# Fitting a nanobody to a hydroxylase, one substitution at a time

How should a binder cover a surface where oily side chains sit among charged ones? Burying hydrocarbon is favorable if the shapes fit, but a charge needs either water or a partner. The site considered here, on an aKG-HExxH-type peptide beta-hydroxylase from Streptomyces, posed that problem with leucine, valine, threonine, histidine and arginine spread over helices and loops.

The target sequence, possibly one domain of the enzyme: MDTTTDVIPVVPRHCGGWPFVDPGLDRQRLLTTVACLRLTRRDGPLTARPAPAHLAEVLNPGEALRIRALDHPRSLPGGPLAPEQQQQVDEAMESIIRAEPGWAPLLSALPVRYVSMPAERRGISASSFAWPQHVLLSGRAFATMPVLAEQVLHEHFHQWLYLCEELAALHHDGCTDRFTLPSGTGNRSPGEVLGATHVATGLQRLWQHLDVPPSVRTRRLDDLAGYLSGCRALLDEIRPCLTADGHALAERLLEASA

The starting binder, a 120-residue nanobody: QLQLVESGGGLVQAGGSLRLSCTASGRVRSMGWFRQGPGKEREFVARINWDDGSTYYADSVKGRFTISRDNAKNTLYLQMNSLKSEDTAVYYCAASLLLGLILEEFWDRWGKGTRVTVSS

Modelled complex:
């Protein structure tokens, strides 16, 4: 007689949910677990609970990057933002929090360093698992305050999902299939499809409440609805590549965008 | 739901040996043993990562205890040799969905425990 193995997704079981989409997420437990994993990678197994200062040390963007480079040595492109750009990022963050106050604890809990992205690089903004707690912004991200708010939030969604991936992979490494996002962006992995879908649910909420003229809101929401519809279809295509955690996230995102 | 069932406890003379077993009903990433002696807090003994078989031992048992697994039976073992009176404890099997962490707070499932008494 066939026996089934009980397979439990790690992130929702350990942390109570997914970042930004679940109010029940225990962000302190997620961050503490990530910090302990980083300390274990750097210093070896922990025999006692680390002091709060040691946890905070490895959640610092510079130290996070140094620890990640032990396995993923990749140069961070670009340099520091101009002071005026940093002020604009601060204003964009205030706009995000006014639009969705419930996100303030997440946005304030994770230290993030902003980096000026070289003009030759494609895209308006960027994040990578290789560069934890670093968000790259091109000059185009600063075109208007709504654009900047969208890019800042977009990359924070990625950064929080990368924290979840430190606990458990979302897709199998052996899946080499590539996908095209509804925006036309090609060569996307299953993980990047999940990340894009996660962001799209958040941007829908942002634009519903962001302080913009009604015609601007309506146009962007119409674009996002079409984008999200395409992302939902891609979730079905990537399912064979997903781990238990990846399946749990995909199901949660389908619920959130219904 | 994942369940853990320990067995193998008992009374043994100092210097003797005992083997504990723990059967898991489902998939795990890491399994280990903790113990709680009389009047003491629960402490880490040993763990094994399911994927690569790597082990880690508390200093107090290193060289005397051996943790091992049988993947086909989804069973964890603890071979305890050269037992001492300070090894007297309730031994708990534990499982984690995370890799590499040994702090008690990261273990999600626990057995009911099996008693080991080491007499002098």
């Amino acid at each position: 007689m066939d026996t089934t193995t009980d397979v439990i997704p790690v992130v929702p079981r350990h942390c109570g949910g997914w970042p930004f989409v679940d109010p029940g997420l225990d962000r302190q437990r997620l961050l503490t677990t990530v910090a302990c994993l980083r300390l274990t990678r750097r210093d070896g197994p922990l025999t006692a609970r680390p002091a709060p200062a040691h946890l905070a040390e490895v959640l610092n963007p510079g130290e996070a990057l140094r620890i990640r480079a032990l396995d993923h040595p990749r140069s961070l492109p670009g340099g520091p933002l101009a002071p005026e750009q940093q002020q604009q990022v601060d204003e964009a963050m205030e706009s995000i929090i006014r639009a969705e106050p419930g996100w303030a604890p997440l946005l304030s809990a994770l230290p993030v360093r902003y980096v000026s992205m070289p003009a030759e690089r494609r895209g308006i903004s960027a994040s990578s698992f290789a560069w934890p707690q670093h968000v790259l912004l091109s000059g185009r991200a600063f075109a208007t305050m709504p654009v900047l708010a969208e890019q800042v939030l977009h990359e924070h969604f990625h950064q929080w999902l990368y924290l979840c991936e430190e606990l458990a992979a979302l897709h199998h490494d052996g899946c080499t299939d590539r996908f095209t996002l509804p925006s036309g962006t090609g060569n996307r992995s299953p993980g990047e499809v999940l990340g894009a879908t996660h962001v799209a649910t958040g941007l829908q909420r942002l634009w519903q409440h962001l302080d913009v003229p009604p015609s601007v809101r309506t146009r962007r929401l119409d674009d996002l609805a079409g984008y999200l519809s395409g992302c939902r279809a891609l979730l079905d295509e990537i399912r064979p590549c997903l781990t238990a955690d990846g399946h749990a996230l995909a199901e949660r995102l389908l619920e959130a965008s219904a | 739901q994942l369940q853990l069932v320990e067995s193998g406890g008992g009374l043994v003379q100092a210097g003797g040996s005992l083997r504990l077993s723990c059967t898991a009903s489902g998939r795990v990433r890491s399994m280990g043993w903790f113990r709680q002696g009389p009047g003491k807090e629960r402490e880490f003994v040993a763990r094994i990562n399911w994927d690569d078989g790597s082990t880690y031992y508390a200093d107090s048992v290193k060289g005397r205890f051996t943790i091992s697994r049988d993947n086909a039976k989804n069973t964890l073992y603890l071979q305890m040799n050269s037992l001492k009176s300070e090894d007297t404890a309730v031994y708990y099997c534990a499982a984690s969905l995370l890799l590499g962490l040994i702090l008690e707070e990261f273990w999600d499932r626990w057995g009911k425990g099996t008693r080991v008494t080491v007499s002098s």

All structures and binding effects described here were computed, and none was measured. Numbering runs sequentially along each chain, without an antibody scheme.

In the starting model, most contacts came from binder residues 97 to 109, in the nanobody's third binding loop. Each round compared one substitution with the reference, meaning the best design up to that point.

## Round 1: Leu98Trp

With Leu98Trp, affinity for the target was predicted to fall sharply. The binder's Leu98 had nestled against target residues Val10, His14 and Leu167, all in helices, whereas the tryptophan variant could not be placed with confidence. A rigid double ring was probably too bulky for a space that suited leucine. The starting design remained the reference.

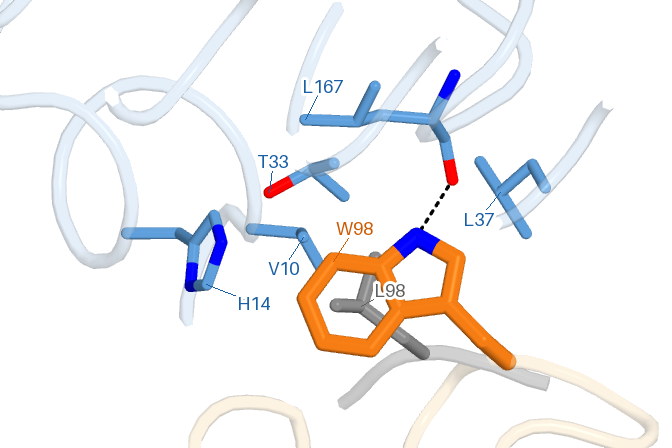
Leu98Trp, with the old side chain in gray, the new one in orange and target residues, including Val10, His14 and Leu167, in blue. Dashes in these pictures mark polar contacts in a single prediction; only those that persist from model to model count as bonds in the text.

## Round 2: Leu103Tyr

As for Leu103Tyr, predicted binding suffered badly. The binder's Leu103 had lain along a target loop, against Leu46, Ala48 and Arg49. With tyrosine, no reliable arrangement of the complex emerged. Its longer, flatter side chain and polar tip may have matched the loop less well than branched leucine, which was kept.

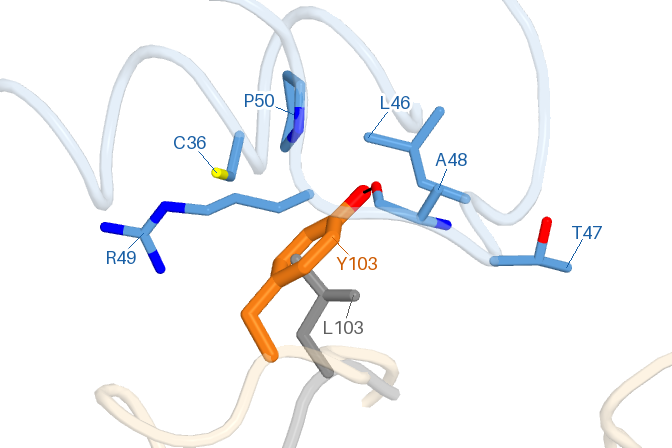
Leu103Tyr beside target Cys36 and the loop from Leu46 to Pro50.

## Round 3: Phe106Trp

Judged against the reference, Phe106Trp conferred greatly diminished predicted binding. The binder's Phe106 had rested on the target's helical residues His14, Thr33 and Cys36, and the variant had no convincing bound position. Tryptophan preserved aromatic character, so its greater size or different shape was the likelier problem. Phenylalanine stayed.

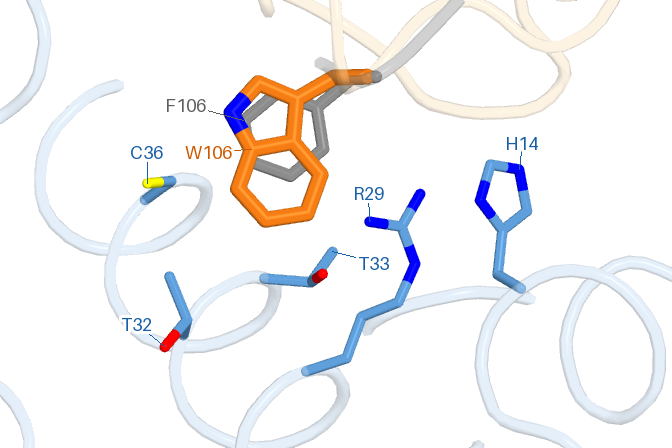
Phe106Trp with target His14, Arg29, Thr32, Thr33 and Cys36.

## Round 4: Leu103Arg

Here Leu103Arg lowered computed binding steeply. Leucine's fit against target Leu46, Ala48 and Arg49 gave way to a complex too uncertain to interpret. Arginine would have brought a positive charge onto a partly oily patch and close to the target's own Arg49, both plausible penalties. The substitution was dropped.

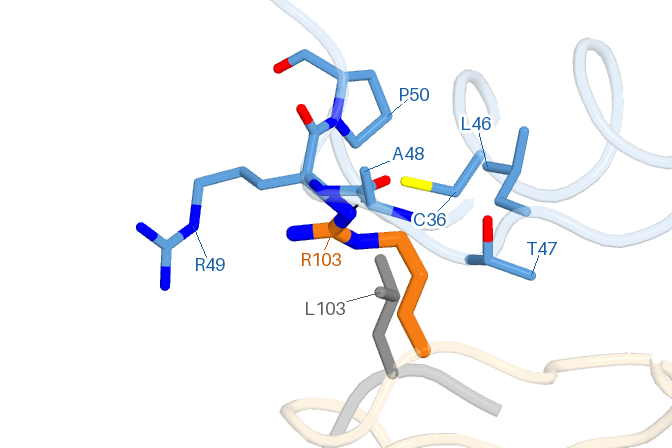
Leu103Arg near target residues including Leu46, Ala48 and Arg49.

## Round 5: Leu99Ser

Leu99Ser in the binder, compared with the reference, produced tighter predicted binding. Leucine had only grazed target Leu37, and serine did the same, so the contacts did not explain the gain. One possibility is that a small polar residue suited a position where a greasy one had found little to cover. This variant became the reference.

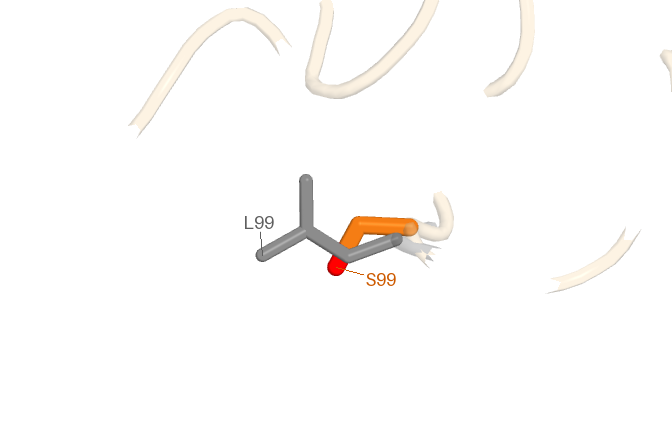
Leu99Ser, with no target residue near enough to be drawn.

## Round 6: Leu103Asp

With Leu103Asp, affinity was expected to decrease greatly. Leucine's packing against target Leu46, Ala48 and Arg49 was replaced by no dependable binding geometry. Aspartate can pair with arginine, but it is short and costly to strip of water, and it probably could not substitute for the hydrocarbon contact. The reference still carried Leu99Ser alone.

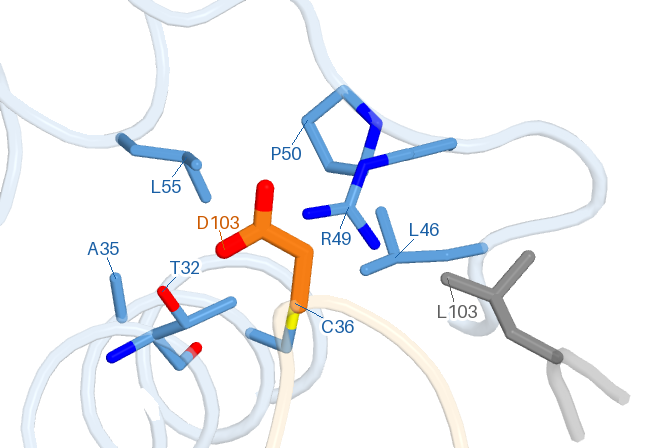
Leu103Asp laid onto the earlier design's pose, with target residues including Cys36, Leu46 and Arg49.

## Round 7: Val28Ser

In the case of Val28Ser, predicted binding improved. Val28, in the nanobody's first binding loop, had just brushed target Asp6, and serine made no lasting contact with the target. No new interaction accounted for the result, although serine may have been more comfortable facing water. Val28Ser joined Leu99Ser in the new reference.

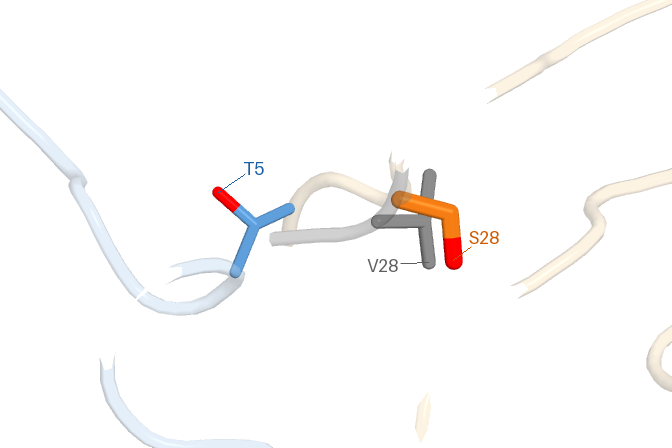
Val28Ser with target Thr5.

## Round 8: Leu101Phe

Set against the reference, Leu101Phe gave much weaker modelled binding. The binder's Leu101 had pressed against Cys36 and Leu37 on a target helix, but the variant's placement was unreliable. Both side chains are hydrophobic, which suggested that the broad, flat ring fitted this helical surface poorly. Leucine was retained.

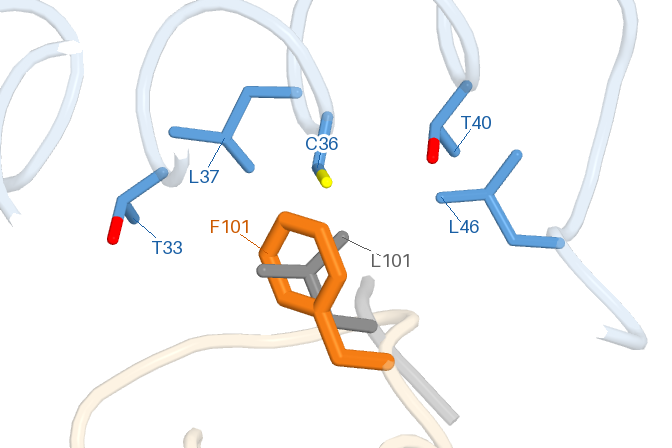
Leu101Phe among target Thr33, Cys36, Leu37, Thr40 and Leu46.

## Round 9: Leu97Tyr

Here Leu97Tyr lowered predicted binding. In the reference, the binder's Leu97 touched target Ile8, Val10 and Arg13. Tyrosine kept Ile8 and Arg13 but lost Val10. The site apparently had room for a ring, at the price of some hydrophobic packing, and the substitution was not carried forward.

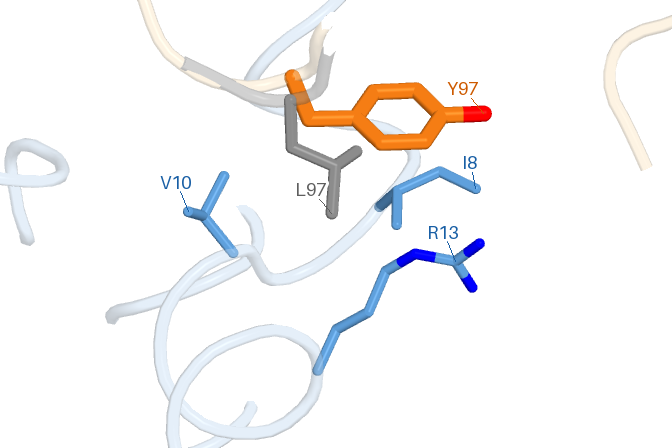
Leu97Tyr beside target Ile8, Val10 and Arg13.

## Round 10: Leu103Gly

Leu103Gly, compared with the reference, produced far looser computed binding. The reference leucine covered target Leu46, Thr47, Ala48 and Arg49, and without it the complex could not be modelled with assurance. Glycine removes the side chain and frees the backbone, so lost packing and a floppier loop could both have contributed. The reference stood.

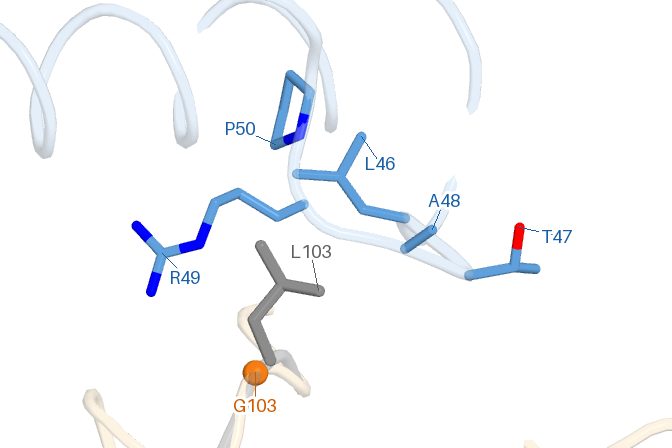
Leu103Gly alongside the target loop from Leu46 to Pro50.

## Round 11: Phe106Ala

With Phe106Ala, affinity was predicted to drop a long way. The binder's ring had spanned target His14, Thr33 and Cys36, while the alanine variant found no well-defined position. A methyl group probably could not reach across that surface. Shrinking this residue had proved costly, as enlarging it had, and phenylalanine remained.

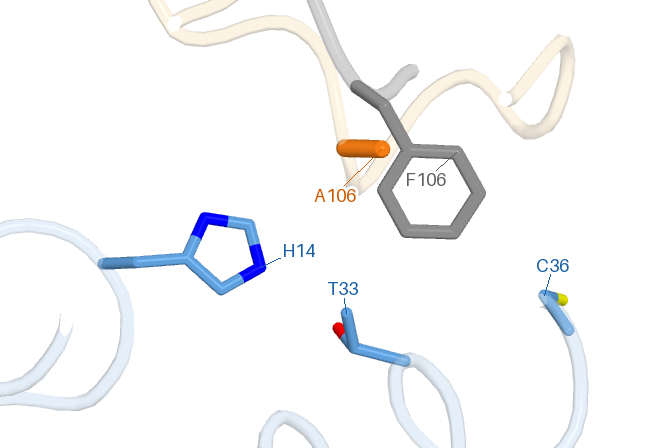
Phe106Ala with target His14, Thr33 and Cys36.

## Round 12: Glu105Gly

As for Glu105Gly, modelled binding suffered. The binder's Glu105 had formed a salt bridge with target Arg49, whereas glycine made only glancing contact with target Arg29. Losing the charge pair was the simplest explanation, though extra backbone flexibility may also have mattered. Glutamate was kept.

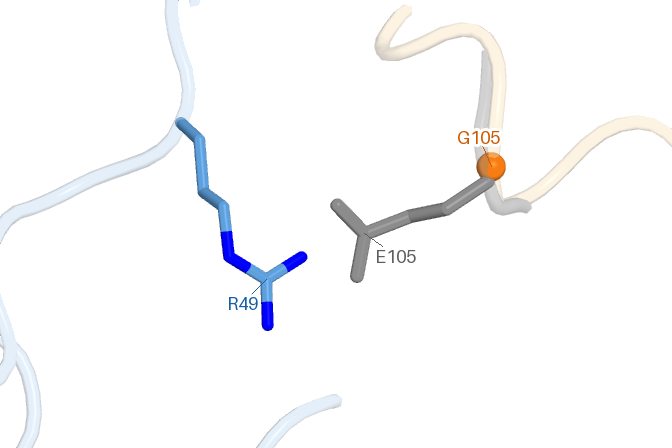
Glu105Gly with target Arg49.

## Round 13: Leu98Ala

Judged against the reference, Leu98Ala conferred much poorer predicted binding. The reference leucine sat among target Val10, His14, Thr33 and Leu167. With alanine the nanobody shifted, and position 98 met target Leu37 instead.

The effects spread. Binder Arg27 gained contact with target Val7, and binder Leu97 traded target Ile8 for His14. Meanwhile binder Leu103 lost target Arg49, and binder Phe106 lost target His14. Leu98 therefore seemed to help seat the whole loop, and it stayed.

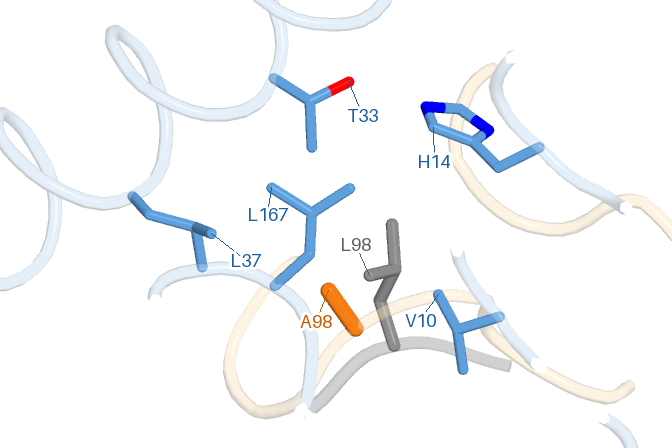
Leu98Ala among target Val10, His14, Thr33, Leu37 and Leu167.

## Round 14: Phe106Arg

Here Phe106Arg reduced expected binding severely. No trustworthy complex replaced the one in which phenylalanine lay against target His14, Thr33 and Cys36. Arginine is large, but its flexible chain and charged tip probably made a poor stand-in for a nonpolar ring, especially with target Arg13 and Arg29 nearby. The reference was unchanged.

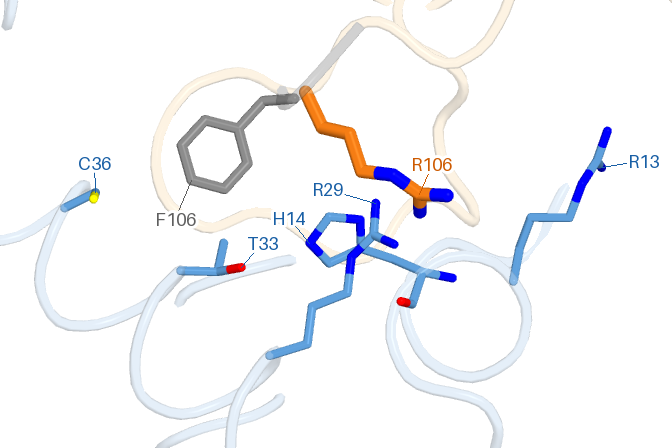
Phe106Arg laid onto the earlier design's pose, with target Arg13, His14, Arg29, Thr33 and Cys36.

## Round 15: Arg27Thr

Arg27Thr in the binder, compared with the reference, produced much looser predicted binding. Arg27 had only skimmed target Asp2 and Thr4, and threonine held no consistent contact. Elsewhere, binder Glu105 gained a backbone hydrogen bond to target Arg29, while binder Leu98 and Leu103 lost target Thr33 and Thr47, respectively.

Arginine's faint contacts did not explain so large a loss. Longer-range attraction to the target's acidic N-terminal segment, or a subtle change in seating, may have been involved. Arginine was retained.

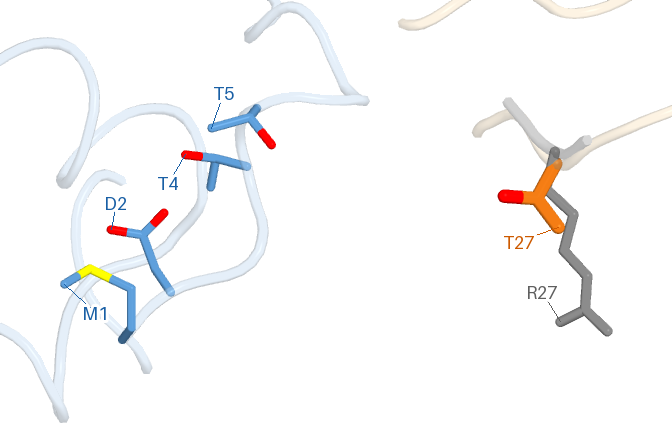
Arg27Thr near target Met1, Asp2, Thr4 and Thr5.

## Round 16: Leu98Ser

With Leu98Ser, computed affinity decreased greatly. Serine exchanged leucine's packing against target Val10, His14, Thr33 and Leu167 for a hydrogen bond to the backbone of Leu167. Binder Leu97 left target Ile8 and Arg13 and picked up His14, binder Asp108 and Arg109 came to rest against target Arg13, and binder Leu103 lost target Arg49.

The hydrogen bond apparently could not repay the lost hydrophobic contact. As with alanine, a smaller residue here came with rearranged neighbors, and it was set aside.

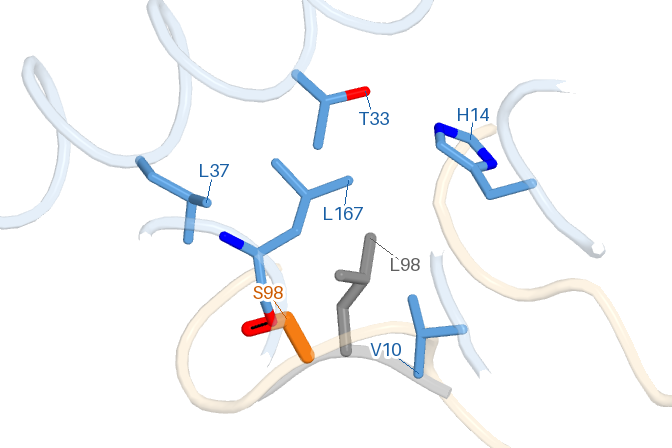
Leu98Ser with target Val10, His14, Thr33, Leu37 and Leu167.

## Round 17: Phe106Val

In the case of Phe106Val, predicted binding suffered heavily. The variant could not be positioned reliably, leaving no clear counterpart to phenylalanine's contacts with target His14, Thr33 and Cys36. Valine is hydrophobic but short, and probably lacked the ring's reach and flat face. The substitution was not kept.

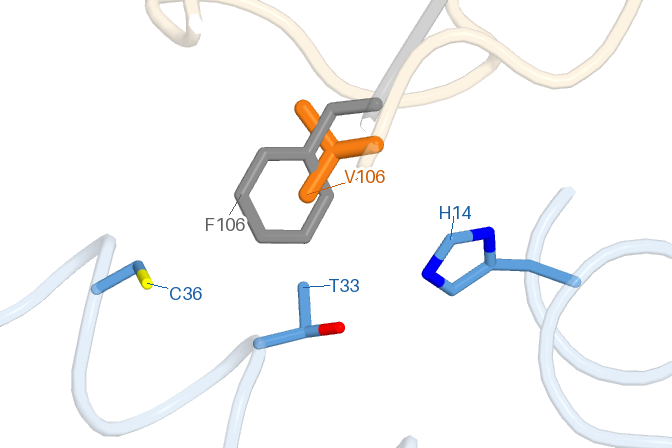
Phe106Val beside target His14, Thr33 and Cys36.

## The resulting design

The best design overall carried Val28Ser and Leu99Ser. Its predicted binding was far better than that of the start, and its interface was modelled with moderate confidence.

Its sequence: QLQLVESGGGLVQAGGSLRLSCTASGRSRSMGWFRQGPGKEREFVARINWDDGSTYYADSVKGRFTISRDNAKNTLYLQMNSLKSEDTAVYYCAASLLSGLILEEFWDRWGKGTRVTVSS

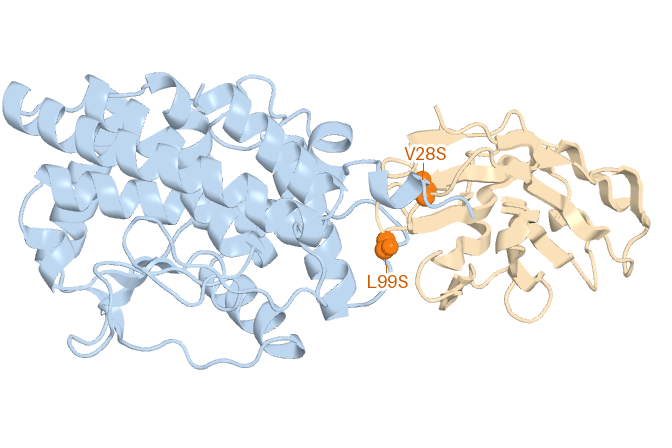
The whole final complex, with the target in pale blue, the binder in pale orange and the Val28Ser and Leu99Ser side chains as orange spheres.

## What this target wants from a binder

The predictions favored a closely fitted hydrophobic core on the third binding loop. That meant binder Leu98 against target Val10, His14, Thr33 and Leu167; binder Leu101 against target Cys36 and Leu37; binder Leu103 along target Leu46 to Arg49; and binder Phe106 across target His14, Thr33 and Cys36. Every replacement tried at these positions fared far worse, although only phenylalanine was tried at 101.

Around that core, the models preferred the binder's Leu97 to tyrosine, its Glu105 paired with target Arg49, and its Arg27 near the target's N terminus. Binder Tyr56 and Ile102 contacted target Pro45 and Leu46, respectively, and binder Arg109 sat near the like-charged target Arg13, but none of these was varied.

The changes to avoid, on these predictions, were larger rings, shorter side chains and new charges in the core. Small polar serine was favored at binder positions 28 and 99, where hydrophobic residues had hardly reached the target. Light contact alone did not make a position safe to change, however, as Arg27 showed.